# Designing a minibinder against a PAS domain

The target is a PAS domain-containing protein from Pelotomaculum.

Target sequence: MDRAVLISILESITHPIVFVDNQHIIRYVNKAAKEKYGKKGHLNLVGTSILQYHNDRSRKIILDTYEMLENSGEDEKLLVIKSAGQKILMRAVRDASGKLIGYYERFEP

Starting binder, the first working design: MLTEKEARERIAIIYDLLAEAYKKAKTKKDREAYAKKLYKKLNYLKKNSGPEVKNEIKILKYNIDGFRDNDIDDFGQ

This is the structural model for those sequences.
Amino acid sequence: MDRAVLISILESITHPIVFVDNQHIIRYVNKAAKEKYGKKGHLNLVGTSILQYHNDRSRKIILDTYEMLENSGEDEKLLVIKSAGQKILMRAVRDASGKLIGYYERFEP
Amino acid sequence: MLTEKEARERIAIIYDLLAEAYKKAKTKKDREAYAKKLYKKLNYLKKNSGPEVKNEIKILKYNIDGFRDNDIDDFGQ
Repeated sequence: MDRAVLISILESITHPIVFVDNQHIIRYVNKAAKEKYGKKGHLNLVGTSILQYHNDRSRKIILDTYEMLENSGEDEKLLVIKSAGQKILMRAVRDASGKLIGYYERFEP
Repeated sequence: MLTEKEARERIAIIYDLLAEAYKKAKTKKDREAYAKKLYKKLNYLKKNSGPEVKNEIKILKYNIDGFRDNDIDDFGQ
């Protein structure tokens, strides 16, 4: 499969996608994510730590949830319930051998 | 002592109650009152659950704290 086609598919998804590696560094953001975070004044996200955009409580949630995914082998865990009842989950990204290579946020209404 | 399954079911119920609290709470006093009830349920769960849900209970506590404090960090929002 052509790498450019795969990237185009990700860019077309209307949900924000922010892929973060095992060192908590943002490695990929799609168009929807650039628009969302640009409205908050966050530019040039790739190469920066996801943790710098969060307060101390949220950093603890992110780090503890990541540790649970790493240790359990599960595919996702609930991070937070937002004020509108929306759920945000941490979704593990694993290679073909099942090794954790990063994560992204998944939203449920 | 709760089984892992029973503990996870109770965790899910507390999250549902938190979602309801978000909908119903209008003032700081409301948030404090709802949070008090949620912490009581969390404390029972913490005392009666094994180590397999320890981290989930910690994350649930962080979520209740954020609700009580009206924390506006929307997780990358």

Every structure and every ranking below is computed; no binding measurement stands behind any of them.

## 1. Y22G and G76Y

Y22G on helix 1 and G76Y in the C-terminal loop, tested together against the target: a predicted tie with the working design, which stays as it is. In the working design, the binder's Y22 packs on I81, K82 and S83 of a target strand, while G76 offers only a backbone hydrogen bond to Y37. G22 gives up nearly all of that packing. Y76 gains plenty, lying against H54, L79, V80, I88 and E105, with hydrogen bonds to E105 and, through its backbone, K82. The loss at one aromatic site may be offset by the gain at the other, but the pair can't be separated.

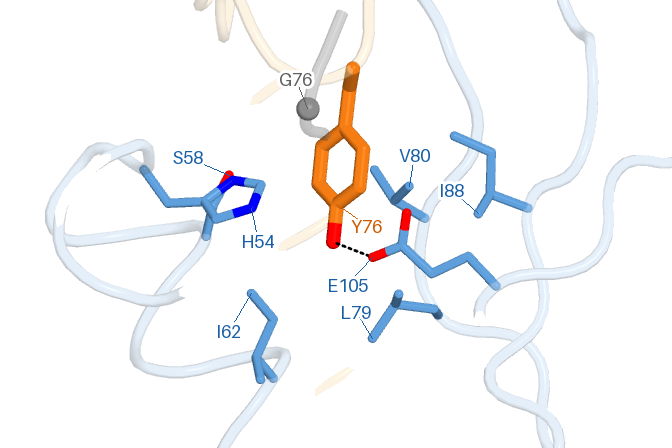
Close-up of G76Y with target residues H54, S58, I62, L79, V80, I88 and E105; the old side chain is gray, the new one orange and the target's residues blue. Here and below, any dashes link polar atoms that lie close in one sampled model; only those that persist from model to model count as bonds in the text.

## 2. D71W

With D71W in place, the binder is predicted to underperform the working design by a wide margin, so D71 is kept. This loop aspartate forms a salt bridge with the target's R57 and a hydrogen bond to N55. The model can't place W71 with any confidence, so no replacement contacts can be read. A likely reason for the drop is that tryptophan is bulky and carries no charge to pair with R57.

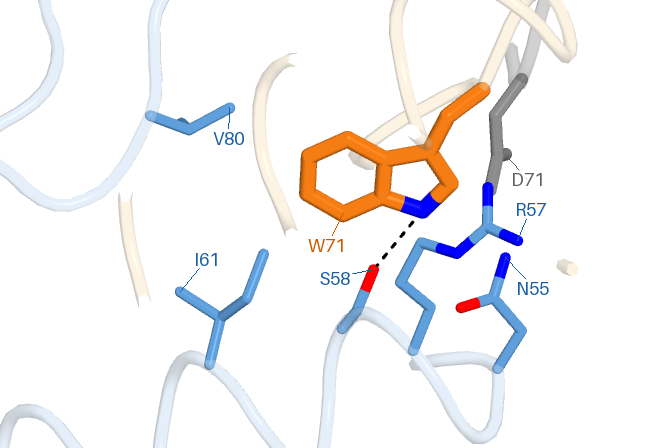
Close-up of D71W with target residues N55, R57, S58, I61 and V80.

## 3. E56D and K58V

Variant E56D plus K58V, both on helix 3, scored against the target: no change in predicted affinity, and neither mutation is carried forward. E56 bridges to the target's K77 but sits near E74, a like charge. The shorter D56 keeps the K77 bridge and is no longer listed near E74. K58 has a salt bridge with D64, and V58 loses it, leaving only slight contact. Elsewhere, the binder's D16 picks up a salt bridge with K87, which may help make up for the lost charge pair.

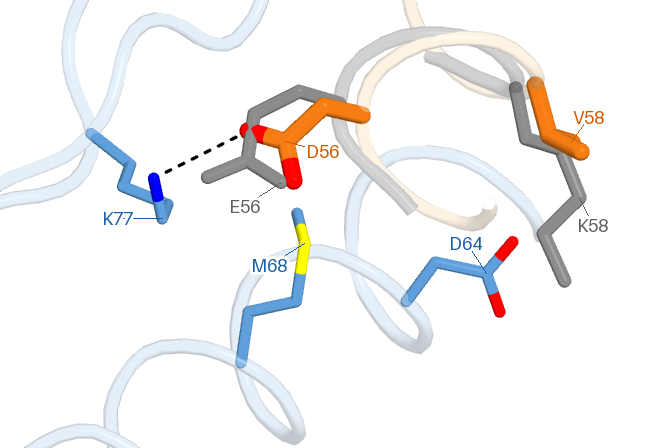
Close-up of E56D and K58V with target residues D64, M68 and K77.

## 4. N55R and I59F

N55R and I59F, again on helix 3, tested against the target: a predicted regression from the working design, which keeps N55 and I59. R55 packs on the target's M68 just as N55 does. F59 still reaches M68 but trades I61 for D64 and T65. One plausible reason is that a large aromatic ring gains little by swapping a greasy neighbor for two polar ones. Since the mutations came together, the arginine may share the blame.

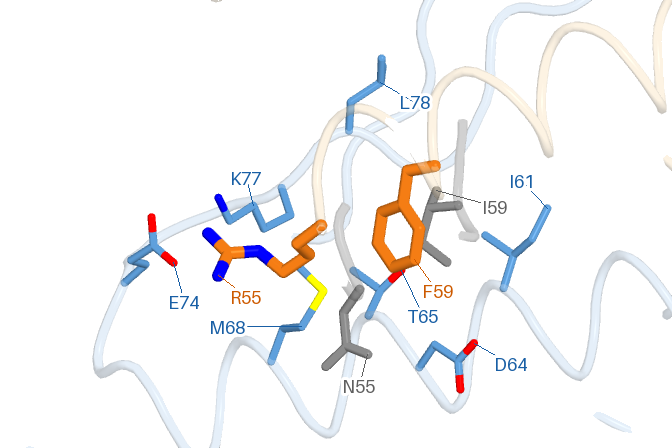
Close-up of I59F and N55R with target residues I61, D64, T65, M68, E74, K77 and L78.

## 5. D71S

With D71S in place, the binder is predicted to match the working design, and D71 stays. The salt bridge with the target's R57 is gone, but S71 makes a hydrogen bond to R57, and its backbone makes another to N55. Nearby, the binder's D65 now bridges to R57. Serine is small and polar, which probably lets it keep these two partners even without a charge.

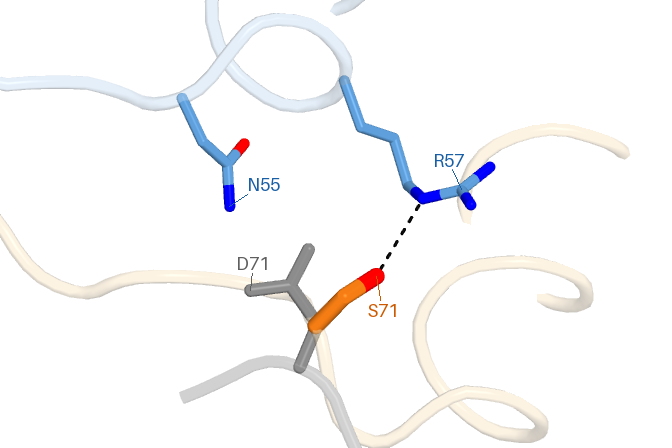
Close-up of D71S with target residues N55 and R57.

## 6. F75L and G76K

Variant F75L plus G76K, neighbors in the C-terminal loop, scored against the target: no change in predicted affinity, and F75 and G76 remain. F75 packs on H54, S58, I61, I62, L79 and V80. L75 settles elsewhere, against Y37, H42 and Y53, while K76 makes little contact beyond a brush with K40. Leucine is still nonpolar, so it can probably use a different greasy patch, though K76's own effect stays hidden.

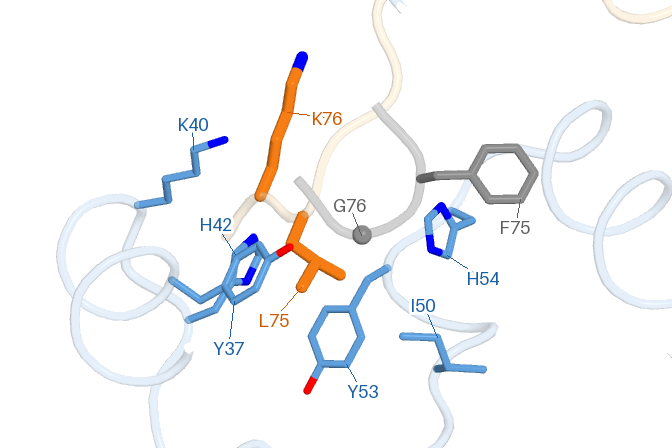
Close-up of F75L and G76K, with the old binder laid onto the new pose, and target residues Y37, K40, H42, I50, Y53 and H54.

## 7. D65E and F75M

D65E at the end of helix 3 and F75M in the loop, tested together against the target: a predicted tie with the working design, which is left alone. E65 still packs on the target's R57 and adds a salt bridge to it. M75 keeps only H54 from the broad set of contacts F75 had. The added charge pair may balance the thinner packing, but this variant can't show whether it does.

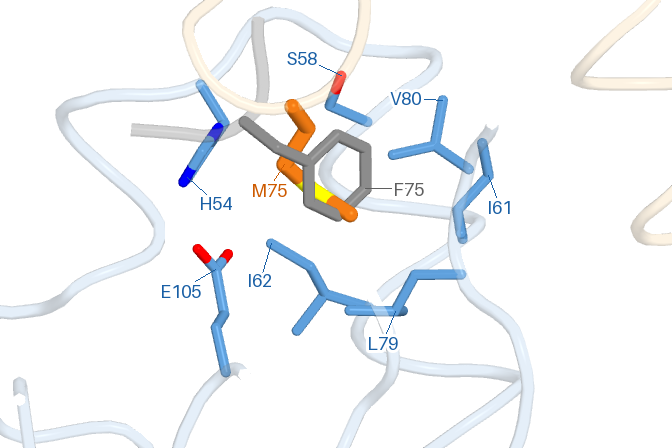
Close-up of F75M with target residues H54, S58, I61, I62, L79, V80 and E105.

## 8. N63G

With N63G in place, the binder is predicted to underperform the working design, so N63 stays. From helix 3, the N63 side chain hydrogen-bonds to the backbone of the target's L79 and I81 and packs on V80 between them. G63 has no side chain and holds no steady contact with the target. Because this mutation stands alone, the drop can be put down to it, most likely through those lost hydrogen bonds.

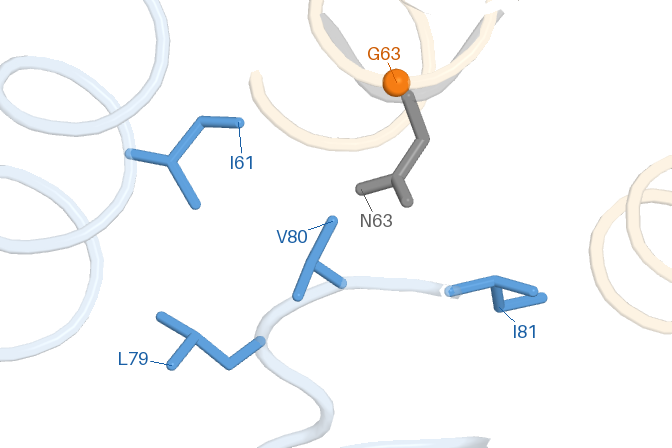
Close-up of N63G with target residues I61, L79, V80 and I81.

## 9. Y15W and N55L

Variant Y15W plus N55L, scored against the target: a gain in predicted affinity. Both mutations are carried forward. On helix 1, Y15 packs on the strand residues L78 and I81, and W15 covers V80 as well. On helix 3, N55 touches only M68, whereas L55 also packs on D64 and E67. Helix 1 gains further contacts too, with L18 and A19 on I81 and D16 bridging to K87. Larger nonpolar side chains probably suit these surfaces, though the two contributions can't be divided.

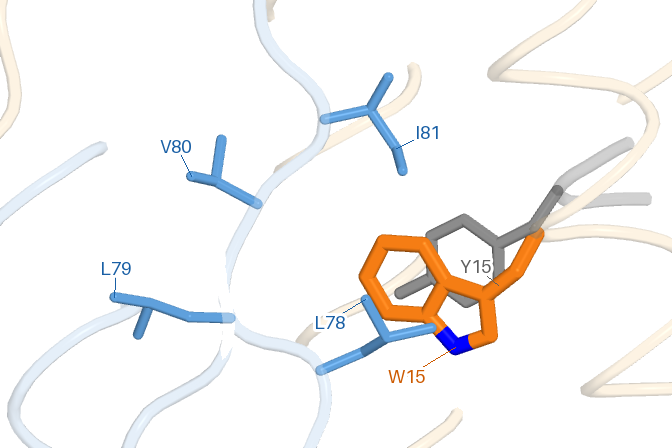
Close-up of Y15W with target residues L78, L79, V80 and I81.

## 10. D73L

D73L in the C-terminal loop, tested against the target: a predicted regression from the working design, which keeps D73. This aspartate is among the binder's busiest polar residues, with hydrogen bonds to the target's H54 and S58 and to the backbone of N55. L73 makes none of them and packs on V80 instead. A single nonpolar contact seems a poor exchange for a whole set of polar ones.

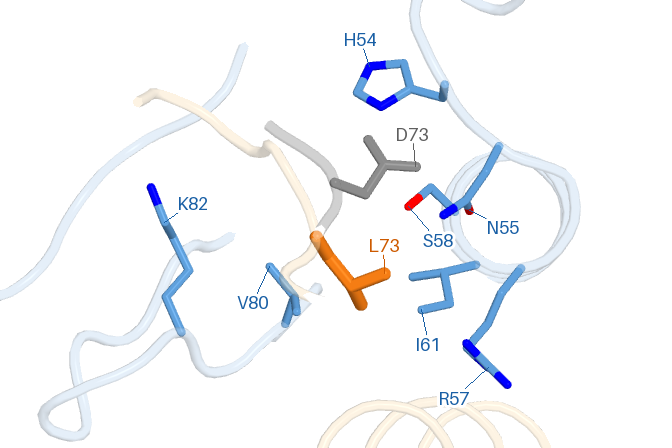
Close-up of D73L with target residues H54, N55, R57, S58, I61, V80 and K82.

## 11. N63D and F75E

With N63D and F75E in place, the binder is predicted to underperform the working design, and both are dropped. D63 still packs on the target's V80 but loses the hydrogen bonds to the backbone of L79 and I81. E75 gives up the packing of F75 for a hydrogen bond to H42 and contact with Y53. Several new backbone hydrogen bonds form nearby, to R57 and K40, without rescuing the result. A charge in place of an aromatic ring is a plausible cause, but so is the change at N63.

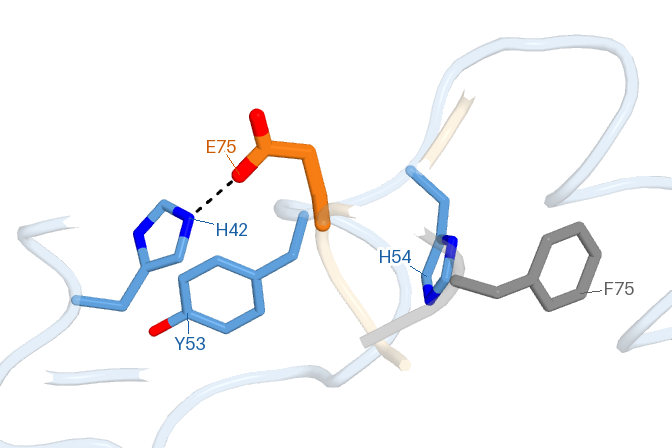
Close-up of F75E, with the old binder laid onto the new pose, and target residues H42, Y53 and H54.

## 12. W15R

Variant W15R, scored against the target: a loss in predicted affinity, so W15 stays. R15 still packs on L78 and I81 but no longer on V80, and the binder's A19 and K23 lose their contacts with G85. Arginine is charged and lacks tryptophan's broad aromatic face, which probably makes it a weaker match for this nonpolar stretch of strand.

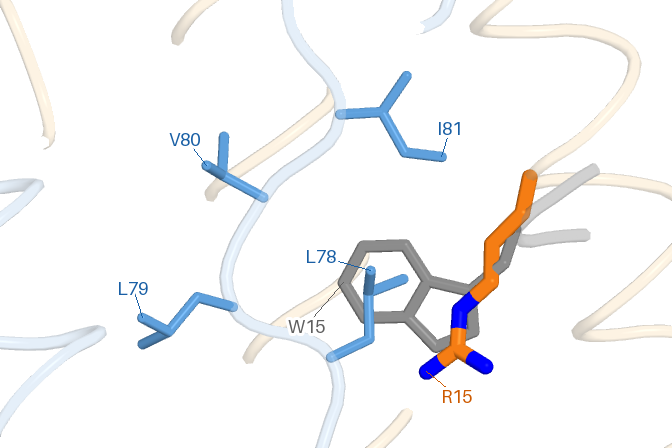
Close-up of W15R with target residues L78, L79, V80 and I81.

## 13. Y62R and D65E

Y62R and D65E, both on helix 3, tested together against the target: a predicted improvement on the working design, which now takes in both. Y62 packs on K60 and I61 of a target helix. R62 keeps that packing and adds a salt bridge with D64, though its charge also sits near that of K60. E65 forms a salt bridge with R57, where D65 only packs. The new charge pairs may explain the gain, but the credit belongs to the pair of mutations.

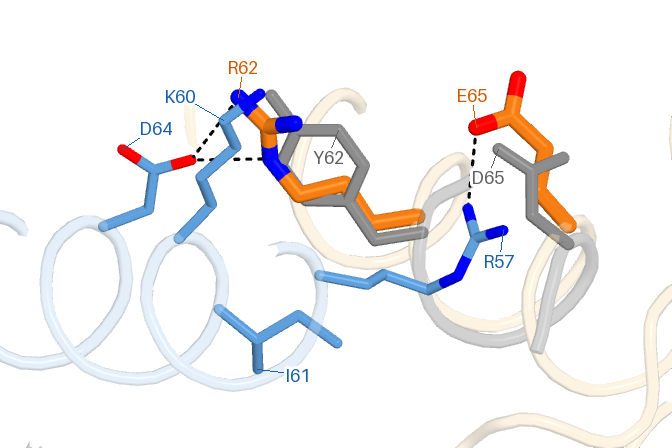
Close-up of Y62R and D65E with target residues R57, K60, I61 and D64.

## 14. L18V and G66W

With L18V on helix 1 and G66W on helix 3 in place, the binder is predicted to underperform the working design by a wide margin, and neither is kept. V18 packs on the target's I81 just as L18 does. W66 gains packing on R57 and S58, where G66 has almost no contact. Meanwhile, helix 1 loses the D16 salt bridge with K87 and the contacts of A19 and K23 with G85. The bulk of W66 may disturb the fit, but the contacts don't prove it.

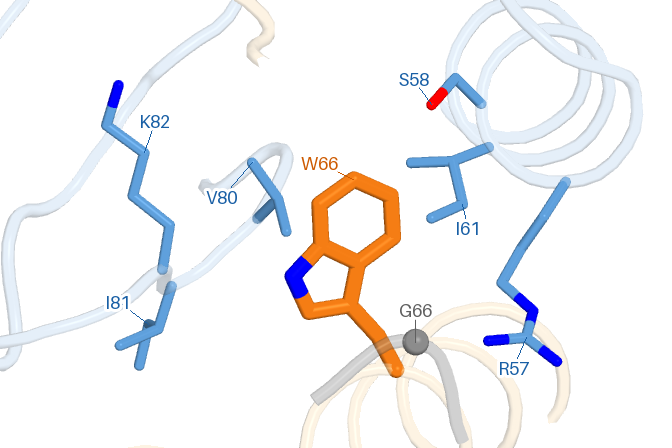
Close-up of G66W with target residues R57, S58, I61, V80, I81 and K82.

## 15. I59V

Variant I59V, scored against the target: a gain in predicted affinity, and V59 joins the working design. On helix 3, I59 packs on the target's D64, T65 and M68, while the smaller V59 keeps D64 and M68 but not T65. Fewer contacts accompany a better ranking, so the contact list doesn't explain this result.

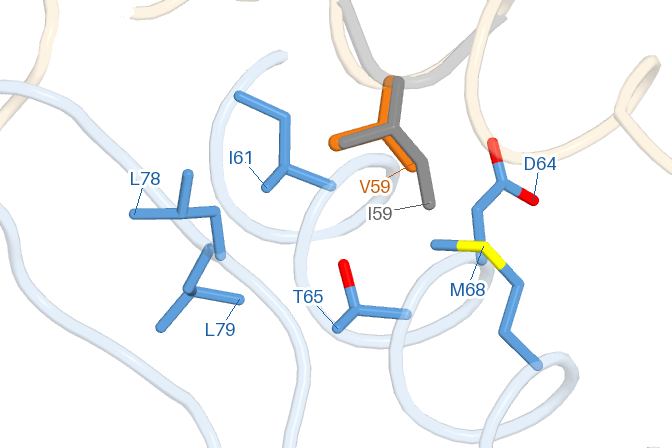
Close-up of I59V with target residues I61, D64, T65, M68, L78 and L79.

## 16. N63I

N63I on helix 3, tested against the target: a large predicted regression from the working design, which keeps N63. I63 loses the hydrogen bonds to the backbone of L79 and I81 along with the packing on V80, and rests on I61 instead. Isoleucine is nonpolar, so it can't replace those hydrogen bonds, which is the likeliest reason for the drop.

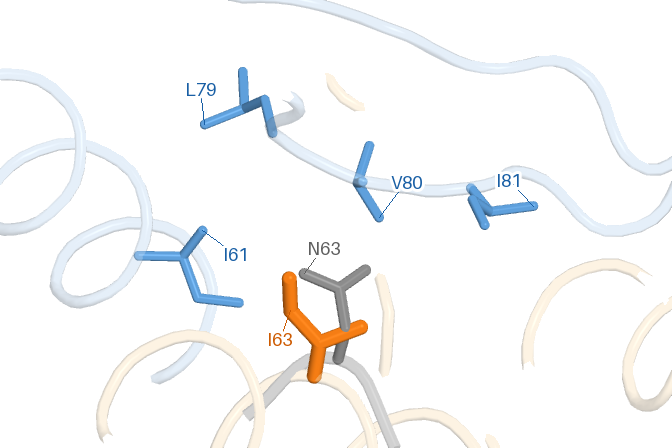
Close-up of N63I with target residues I61, L79, V80 and I81.

## 17. I11L and G76L

With I11L on helix 1 and G76L in the C-terminal loop in place, the binder is predicted to match the working design, which stays unchanged. Neither I11 nor L11 has a steady contact with the target. G76 only grazes K36 and Y37, while L76 packs on Y37 and I50. That extra nonpolar contact brings no predicted benefit, perhaps because K23 loses its touch on G85.

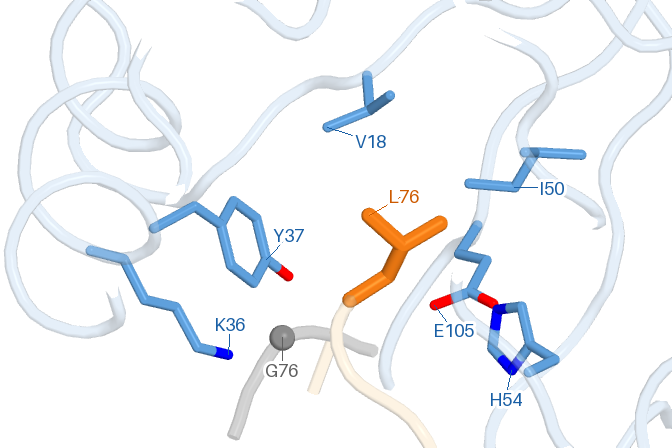
Close-up of G76L with target residues V18, K36, Y37, I50, H54 and E105.

## The final design

The best design is the one reached with I59V. It carries Y15W, N55L, I59V, Y62R and D65E, and is predicted to bind far better than the starting binder.

Final binder: MLTEKEARERIAIIWDLLAEAYKKAKTKKDREAYAKKLYKKLNYLKKNSGPEVKLEIKVLKRNIEGFRDNDIDDFGQ

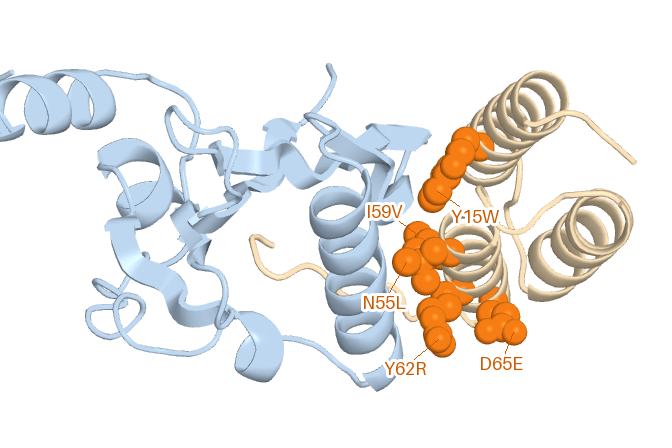
The whole final complex, with the target in pale blue, the binder in pale orange and the side chains that differ from the start as orange spheres.

## What this target wants from a binder

The predictions favor a broad nonpolar side chain at position 15 of helix 1, facing the target's L78 and I81. Tryptophan arrived alongside N55L, so its own gain isn't isolated, but replacing it with arginine alone is predicted to cost affinity.

On helix 3, N63 is the residue to protect. Its side chain hydrogen-bonds to the backbone of L79 and I81, and glycine and isoleucine each do worse there on their own; aspartate also does worse, though alongside F75E. Around D64 and M68, the predictions favor leucine at 55 and a compact valine at 59. Phenylalanine at 59 fared badly, but only together with N55R. Arginine at 62 and glutamate at 65 pair with D64 and R57, and their benefit is known only as a pair.

In the C-terminal loop, D73 should keep its polar contacts with H54, N55 and S58. Position 71 tolerates aspartate or serine near N55 and R57, but not tryptophan. Position 75 seems to accept nonpolar side chains, with phenylalanine retained in a pocket that includes Y37, I50 and Y53; glutamate there is suspect, though it was tried only with N63D. Position 76 looks permissive, since tyrosine, lysine and leucine all left the ranking level, each with a partner mutation.

What to avoid, then, is giving up side chains that hydrogen-bond to the target at 63 and 73, or forcing tryptophan into position 71. Tryptophan at 66 also calls for caution, although L18V came with it. New contacts alone are a poor guide: several variants gained them without any predicted benefit, and I59V lost one and still ranked better.